# Tuning a minibinder against a Halobacteriales TUDOR domain protein

The target is the hypervirulence associated protein TUDOR domain-containing protein from Halobacteriales, possibly just one domain of it. Its binding site spans strands and loops, mixing aromatic side chains with charges of both signs.

Target sequence: MSDELSPNDLREGMEIELNWSPKGPGSGGTVEGEVTRVWRPEDDVREFTVREERINWNVYTEYRKPPVERVEIGEKDSGDSDPEAQTVGRLERIVLRSQ

Starting 94-residue minibinder: MTASERIEAREAELVGNLNPKTARRALRLADSFLDDVETEESEEAAERLYRILRAAVARLKADPGAEPEFIRIFEFEADSAREFREEVERRRRQ

Modelled complex:
Amino acid sequence: MSDELSPNDLREGMEIELNWSPKGPGSGGTVEGEVTRVWRPEDDVREFTVREERINWNVYTEYRKPPVERVEIGEKDSGDSDPEAQTVGRLERIVLRSQ
Amino acid sequence: MTASERIEAREAELVGNLNPKTARRALRLADSFLDDVETEESEEAAERLYRILRAAVARLKADPGAEPEFIRIFEFEADSAREFREEVERRRRQ
Repeated sequence: MSDELSPNDLREGMEIELNWSPKGPGSGGTVEGEVTRVWRPEDDVREFTVREERINWNVYTEYRKPPVERVEIGEKDSGDSDPEAQTVGRLERIVLRSQ
Repeated sequence: MTASERIEAREAELVGNLNPKTARRALRLADSFLDDVETEESEEAAERLYRILRAAVARLKADPGAEPEFIRIFEFEADSAREFREEVERRRRQ
């Protein structure tokens, strides 16, 4: 498909759709949002984040079955440091969002 | 050498000598072995990798210096190995 991207195509500000699949039975998901962070220490993207409204979706692309984490952007009054990161599944596809 | 034998030969790097400073490198090695397991479709290698990764998780959880991110990714890789073993077994049954 002409619009499918690899992680190395990603730049901050891009509007993308990513699809992820769960481990085991169940439904995967689709995330539509803006790439807000790309970590590329040695010319290859190793991590990136897609912001979908109040959710950050972190993807760890240095692994062949890249984990996808969901982190809610909490209220600013969270006394606890770390919002709960939830690994939901694996990255399946990245596509450039058509609109 | 089979994937199971290669994994066994590198077990020290995956768990025996594992600590927070080596965790990222150990994860990359584990990820490459998961490819080997899947390429050979080896139930034995999948089970071995699963056991080793579960031990790696336990070791990192016991270490206060371990980054939670690496622990979560090790757990995910261990689950991937188990899932693959179950898939191979399922295909073999029918």

The binder's helix 2 lies against target Trp39 and the loop from Glu62 to Lys65. Helix 4 covers target Tyr60, Pro67, Arg90 and Lys23. Every structure and binding outcome here comes from computation rather than measurement.

## 1. R28H and F76R

Is binding lost with R28H and F76R?

Result: Yes, predicted binding declines. Binder Arg28 originally forms a salt bridge with target Glu62, while binder Phe76 nestles among target Lys23, Pro67, Thr87, Gly89 and Arg90. The mutant cannot be placed reliably. Arginine seems ill suited between two positive residues, but either replacement could be responsible.

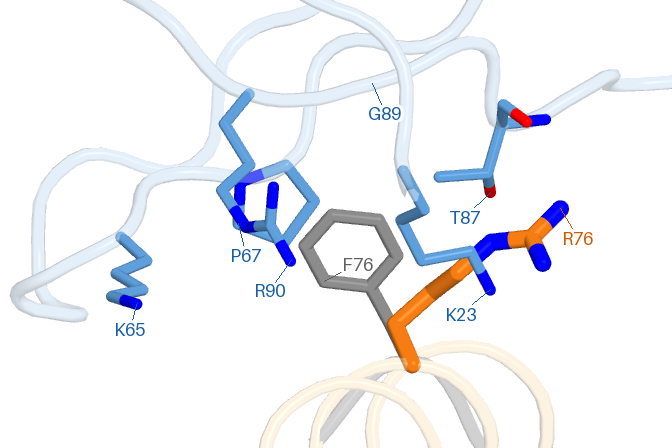
F76R, overlaid on the earlier design's pose, with the old side chain gray, the new one orange and target Lys23, Pro67, Arg90 and their neighbors blue. In every panel, a dashed line is a polar contact in that particular model; a bond that most other predictions lack is treated as absent in the text.

## 2. R24H and R28W

Suppose someone swaps in R24H and R28W. Would that be an upgrade for binding?

Result: No, a predicted downgrade. Binder Arg24 rests against target Trp39 and, like binder Arg28, pairs with target Glu62. The mutant's contacts are uncertain, but removing both positive charges probably leaves that glutamate without a partner.

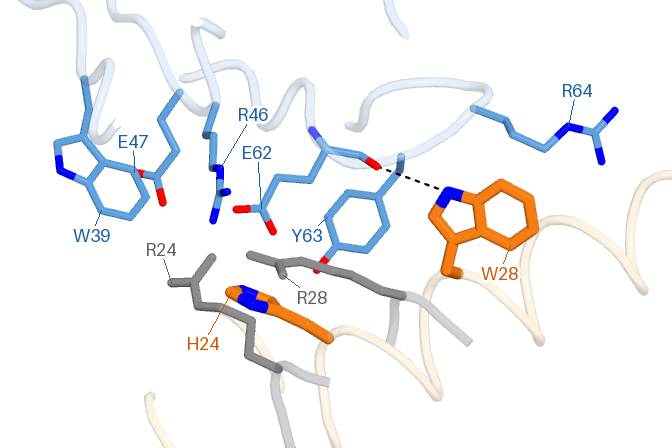
R24H and R28W with target Trp39, Glu47 and Glu62.

## 3. E77F and S80D

Should we expect E77F and S80D to leave binding intact, or change it?

Result: Change it, greatly for the better, in the prediction. Binder Glu77 only grazes target Tyr63, whereas Phe77 packs against it. Binder Ser80 hardly reaches target Arg90, whereas Asp80 forms salt bridges with both Arg90 and Lys23. Binder Phe76 also gains a backbone hydrogen bond to that lysine.

Both replacements make chemical sense, though their shares cannot be separated here. Both are carried forward.

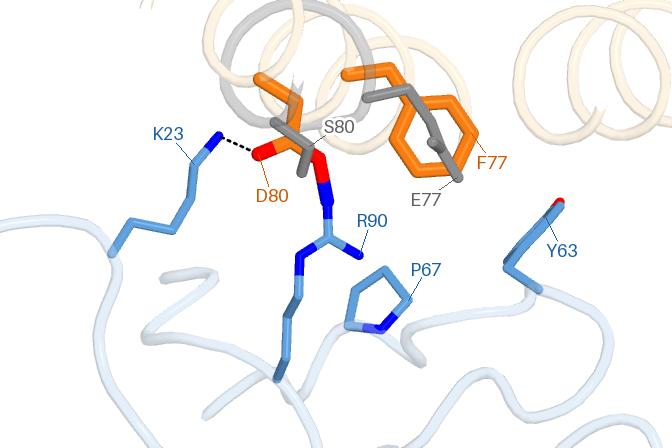
E77F and S80D with target Lys23, Tyr63 and Arg90.

## 4. D31Q and F77L

Does the mutant with D31Q and F77L lose affinity?

Result: Yes, predicted affinity falls sharply. In the best design so far, binder Asp31 and Phe77 both touch target Tyr63, and Asp31 hydrogen-bonds to the backbone of target Arg64. No dependable structure emerges for the mutant complex, so the lost charge, the lost ring or both may matter.

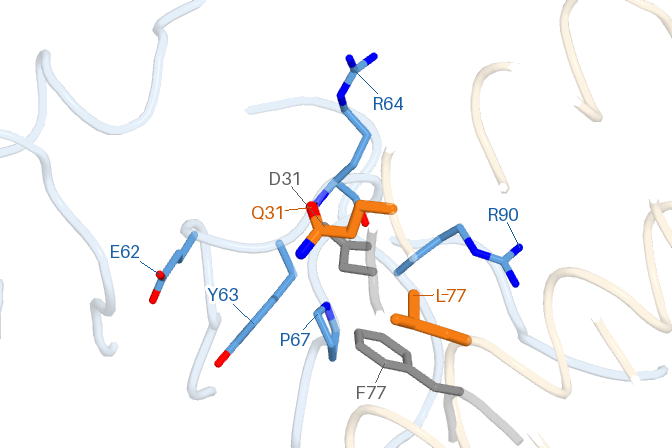
D31Q and F77L with target Tyr63, Arg64 and Pro67.

## 5. R24L

What's the likely effect of R24L?

Result: A large predicted loss in binding. In the best design so far, binder Arg24 lies against target Trp39 and bridges to Glu47 and Glu62. Leucine merely brushes target Tyr63. It apparently lacks both the reach and the charge for this acidic patch.

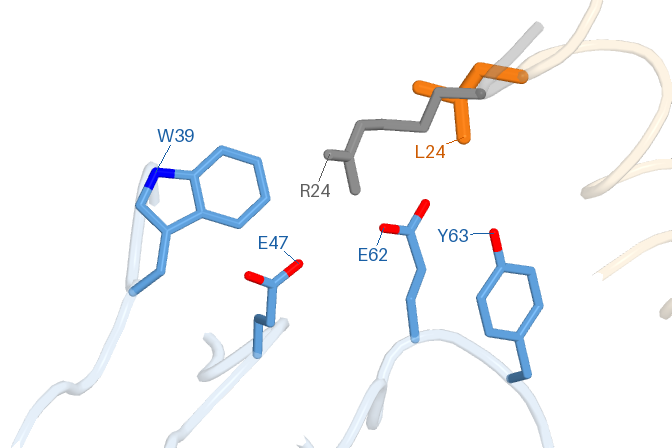
R24L with target Trp39, Glu47, Glu62 and Tyr63.

## 6. D35W

Is binding lost with D35W?

Result: Yes, modelled binding weakens. Binder Asp35 sits against target Arg64 and forms a salt bridge with it, while tryptophan keeps only the packing. A bulky neutral ring may suit this positive loop less well than an acid.

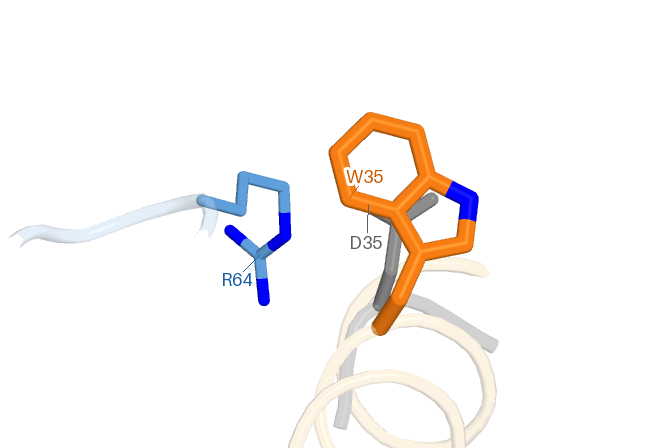
D35W with target Arg64.

## 7. R72E

Suppose R72E goes in. Would that be an upgrade?

Result: No, a computed downgrade. Binder Arg72 pairs with target Glu69 and leans on target Ala85. Glutamate makes only glancing contacts with these and with target Gln86 and Thr87. Reversing the charge plausibly turns attraction into repulsion.

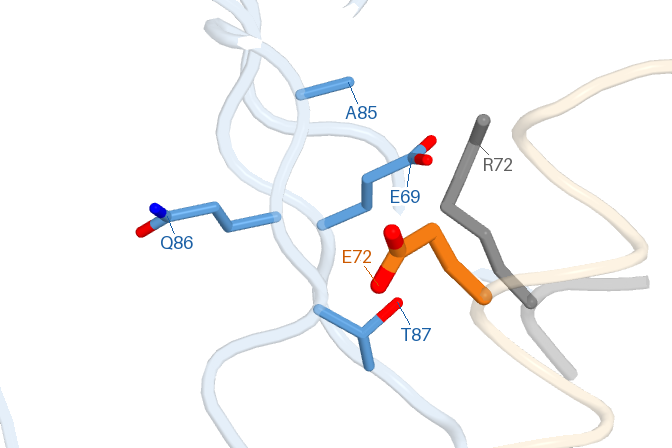
R72E with target Glu69, Ala85, Gln86 and Thr87.

## 8. R72Q

Should we expect R72Q to leave binding intact, or change it?

Result: Change it, for the worse, by prediction. Binder Gln72 hydrogen-bonds to the backbones of target Ala85 and Thr87 and to the Thr87 side chain. However, the salt bridge to target Glu69 disappears, and binder Phe76 loses contact with target Pro67. The added hydrogen bonds seem not to compensate.

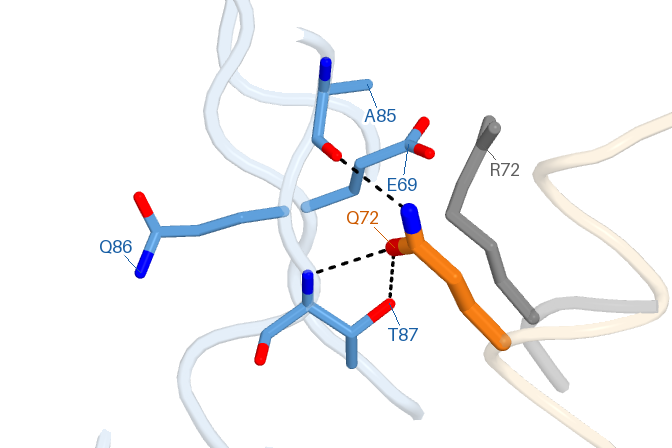
R72Q with target Glu69, Ala85 and Thr87.

## 9. F77I

Does the F77I mutant lose affinity?

Result: Yes, predicted affinity drops. Binder Phe77 packs against target Tyr63, but isoleucine finds no lasting contact. Being hydrophobic is apparently not enough, since the shorter, branched side chain cannot stand in for the ring.

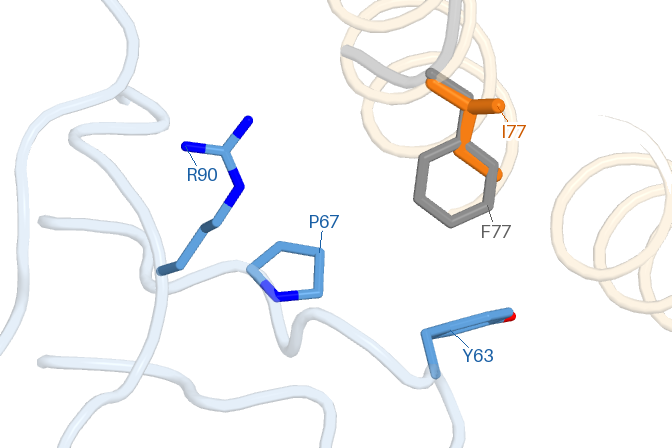
F77I with target Tyr63, Pro67 and Arg90.

## 10. F76G

What's the likely effect of F76G?

Result: A loss in binding is expected. Binder Gly76 retains the backbone hydrogen bond to target Lys23, but all the ring's packing against target Lys23, Pro67, Thr87, Gly89 and Arg90 vanishes. That probably explains the loss, though glycine can also loosen a helix.

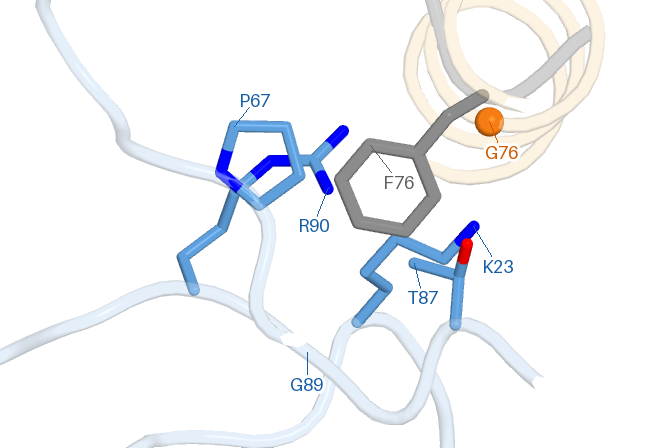
F76G with target Lys23, Pro67, Thr87, Gly89 and Arg90.

## 11. D35E

Is binding lost with D35E?

Result: No, predicted binding improves. Binder Glu35 still touches target Arg64, although without aspartate's salt bridge. Meanwhile, binder Asp31 gains packing and a backbone hydrogen bond with that arginine. The longer acid may help indirectly, letting its neighbor settle against the loop while preserving the negative charge. D35E is carried forward.

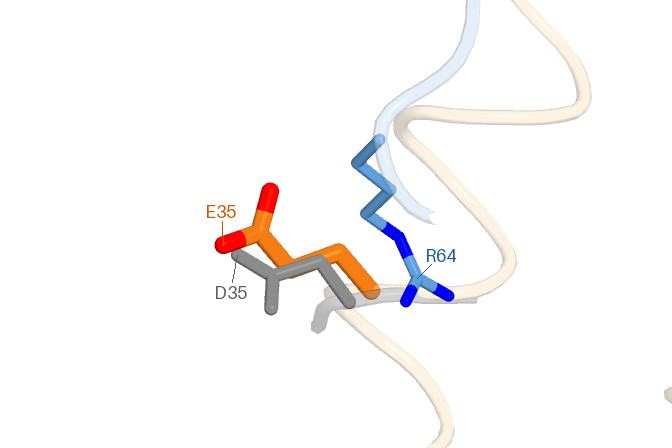
D35E with target Arg64.

## 12. R24K and E38D

Suppose someone swaps in R24K and E38D. Would that be an upgrade?

Result: No, a steep predicted downgrade. Binder Lys24 keeps the salt bridge to target Glu62 but loses target Glu47 and Trp39. Binder Glu38 pairs with target Arg64 and Lys65, whereas Asp38 reaches only Arg64. Both replacements conserve charge, which suggests that length and shape matter too.

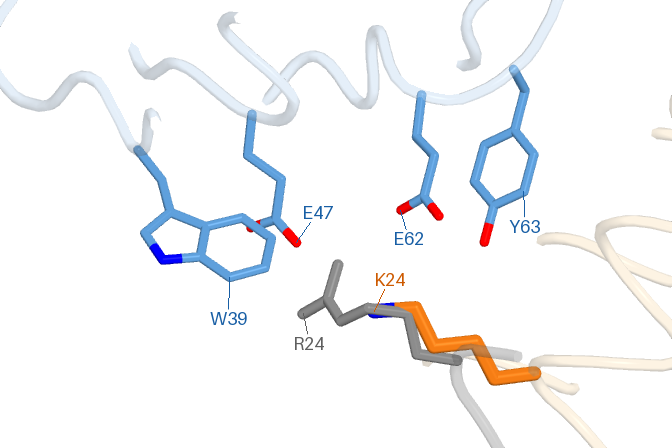
R24K with target Trp39, Glu47 and Glu62.

## 13. R72A and I73M

Should we expect R72A and I73M to leave binding intact, or change it?

Result: The predicted change is for the worse. Binder Ala72 gives up the salt bridge to target Glu69 and only skims target Thr87. Binder Ile73 contacts target Tyr60 and Tyr63, while methionine exchanges Tyr63 for Pro67. The lost charge fits the other position 72 results, but methionine's own effect is unknown.

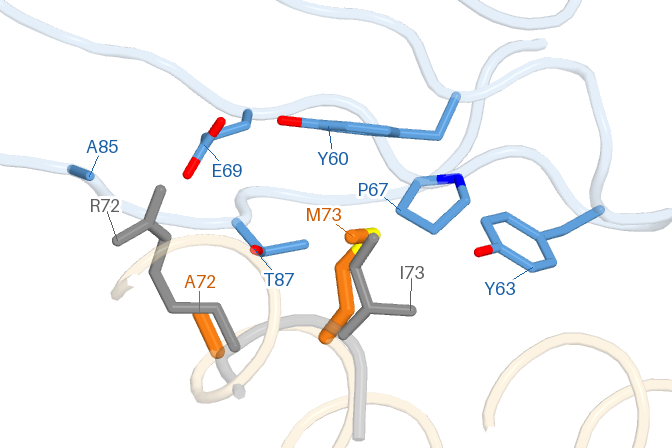
R72A and I73M with target Tyr60, Tyr63, Pro67 and Glu69.

## 14. R24K

Does the mutant with R24K alone lose affinity?

Result: Yes, computed affinity falls. Binder Lys24 again pairs only with target Glu62. Arginine's broad, flat tip seems better able to engage two acids and a tryptophan at once. The loss is smaller than with R24K and E38D together, implying that E38D adds harm there.

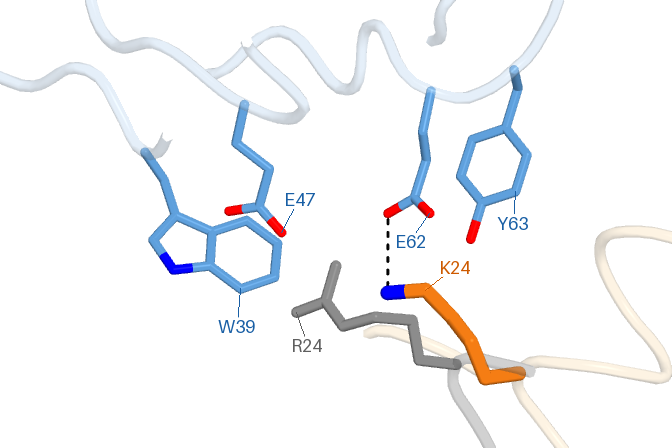
R24K with target Trp39, Glu47, Glu62 and Tyr63.

## 15. R24Y

What's the likely effect of R24Y?

Result: A large loss in modelled binding. Binder Tyr24 makes neither of arginine's salt bridges and misses target Trp39, only grazing target Arg46, Glu62 and Tyr63. Like leucine, it fares worse than lysine, pointing to a need for positive charge.

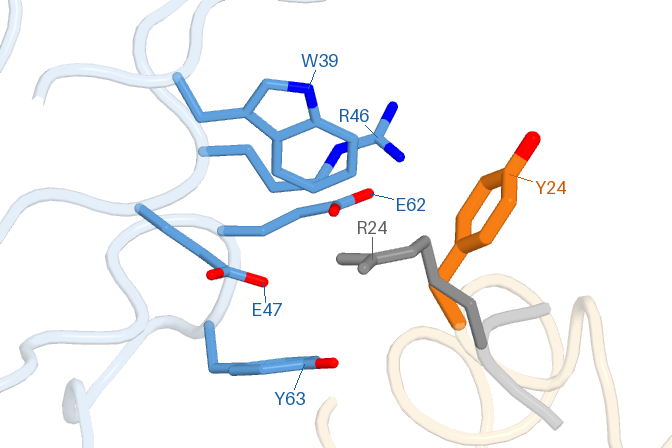
R24Y with target Trp39, Arg46, Glu47, Glu62 and Tyr63.

## 16. E38I

Is binding lost with E38I?

Result: Yes, binding is predicted to decline. Binder Glu38 bridges to target Arg64 and Lys65, whereas isoleucine scarcely meets Arg64. Binder Asp31 also loses a salt bridge and a backbone hydrogen bond to that arginine. The acids along helix 2 may hold this loop cooperatively.

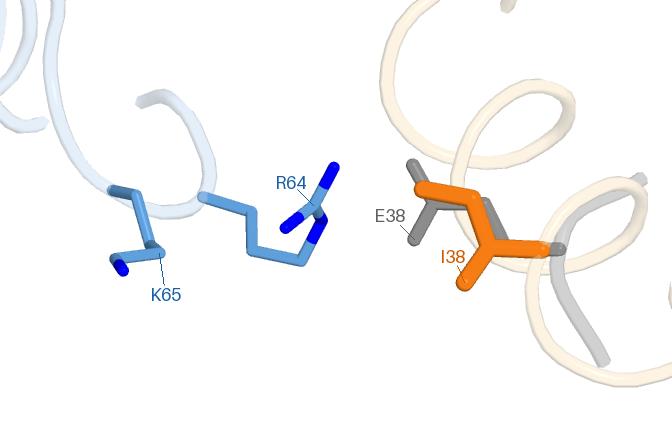
E38I with target Arg64 and Lys65.

## 17. L34Q

Suppose L34Q goes in. Would that be an upgrade?

Result: No, the prediction is more of a wash. Leucine and glutamine at binder position 34 both make only faint contact with target Arg64, which may explain the tolerance. An added salt bridge between binder Asp80 and target Lys65 brings no clear benefit, and Leu34 stays.

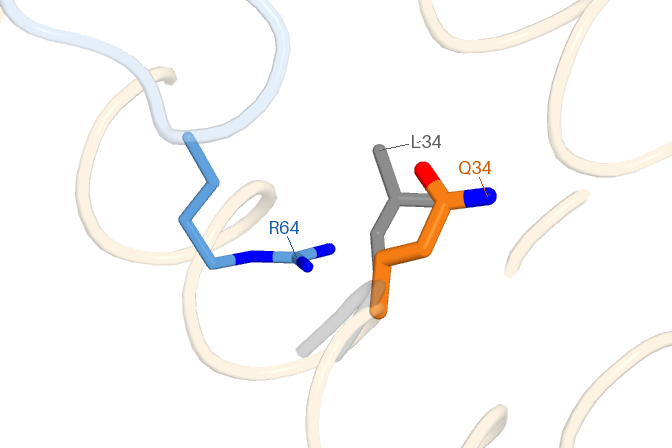
L34Q with target Arg64.

## 18. E69K

Should we expect E69K to leave binding intact, or change it?

Result: Change it, for the better, as modelled. Binder Glu69 sits close to target Glu47, another negative charge. Lysine forms a salt bridge with that acid and keeps the packing against target Tyr60. Turning repulsion into attraction probably explains the gain, and E69K is kept.

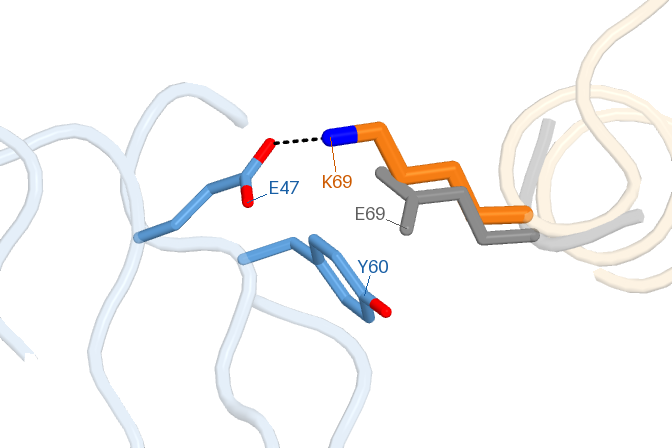
E69K with target Glu47 and Tyr60.

## The best design overall

Final sequence: MTASERIEAREAELVGNLNPKTARRALRLADSFLEDVETEESEEAAERLYRILRAAVARLKADPGAEPKFIRIFEFFADDAREFREEVERRRRQ

This design carries D35E, E69K, E77F and S80D. It is predicted to bind far better than the start, with a confidently modelled interface.

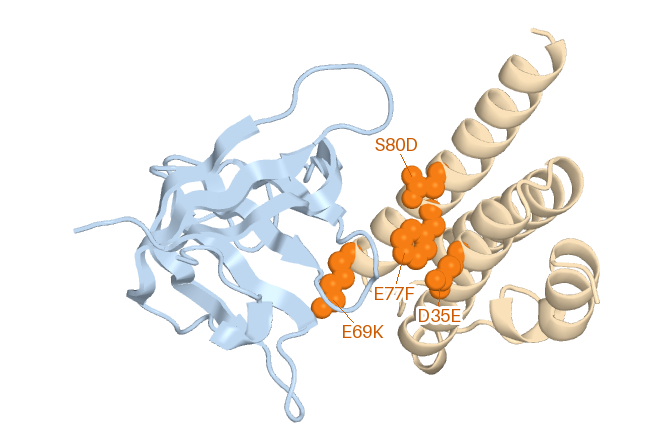
The final complex, with the target pale blue, the binder pale orange and side chains that differ from the start as orange spheres.

## What this target wants

On binder helix 2, the predictions favor arginine at 24, facing target Trp39, Glu47 and Glu62. They also favor binder Asp31, Glu35 and Glu38 along the target's positive Arg64 and Lys65 loop. Binder position 34 accepts leucine or glutamine.

On helix 4, they favor phenylalanine at 76, covering the surface around target Pro67, and at 77, against target Tyr63. Binder Ile73 adds packing nearby. Complementary charges surround this cluster: binder Lys69 for target Glu47, binder Arg72 for target Glu69, and binder Asp80 for target Lys23 and Arg90.

The predictions argue against facing the target's acids with more acids, shrinking either phenylalanine, or putting hydrophobic residues at binder positions 24, 35 or 38. Even a replacement that conserves charge can cost predicted affinity when it reaches fewer partners.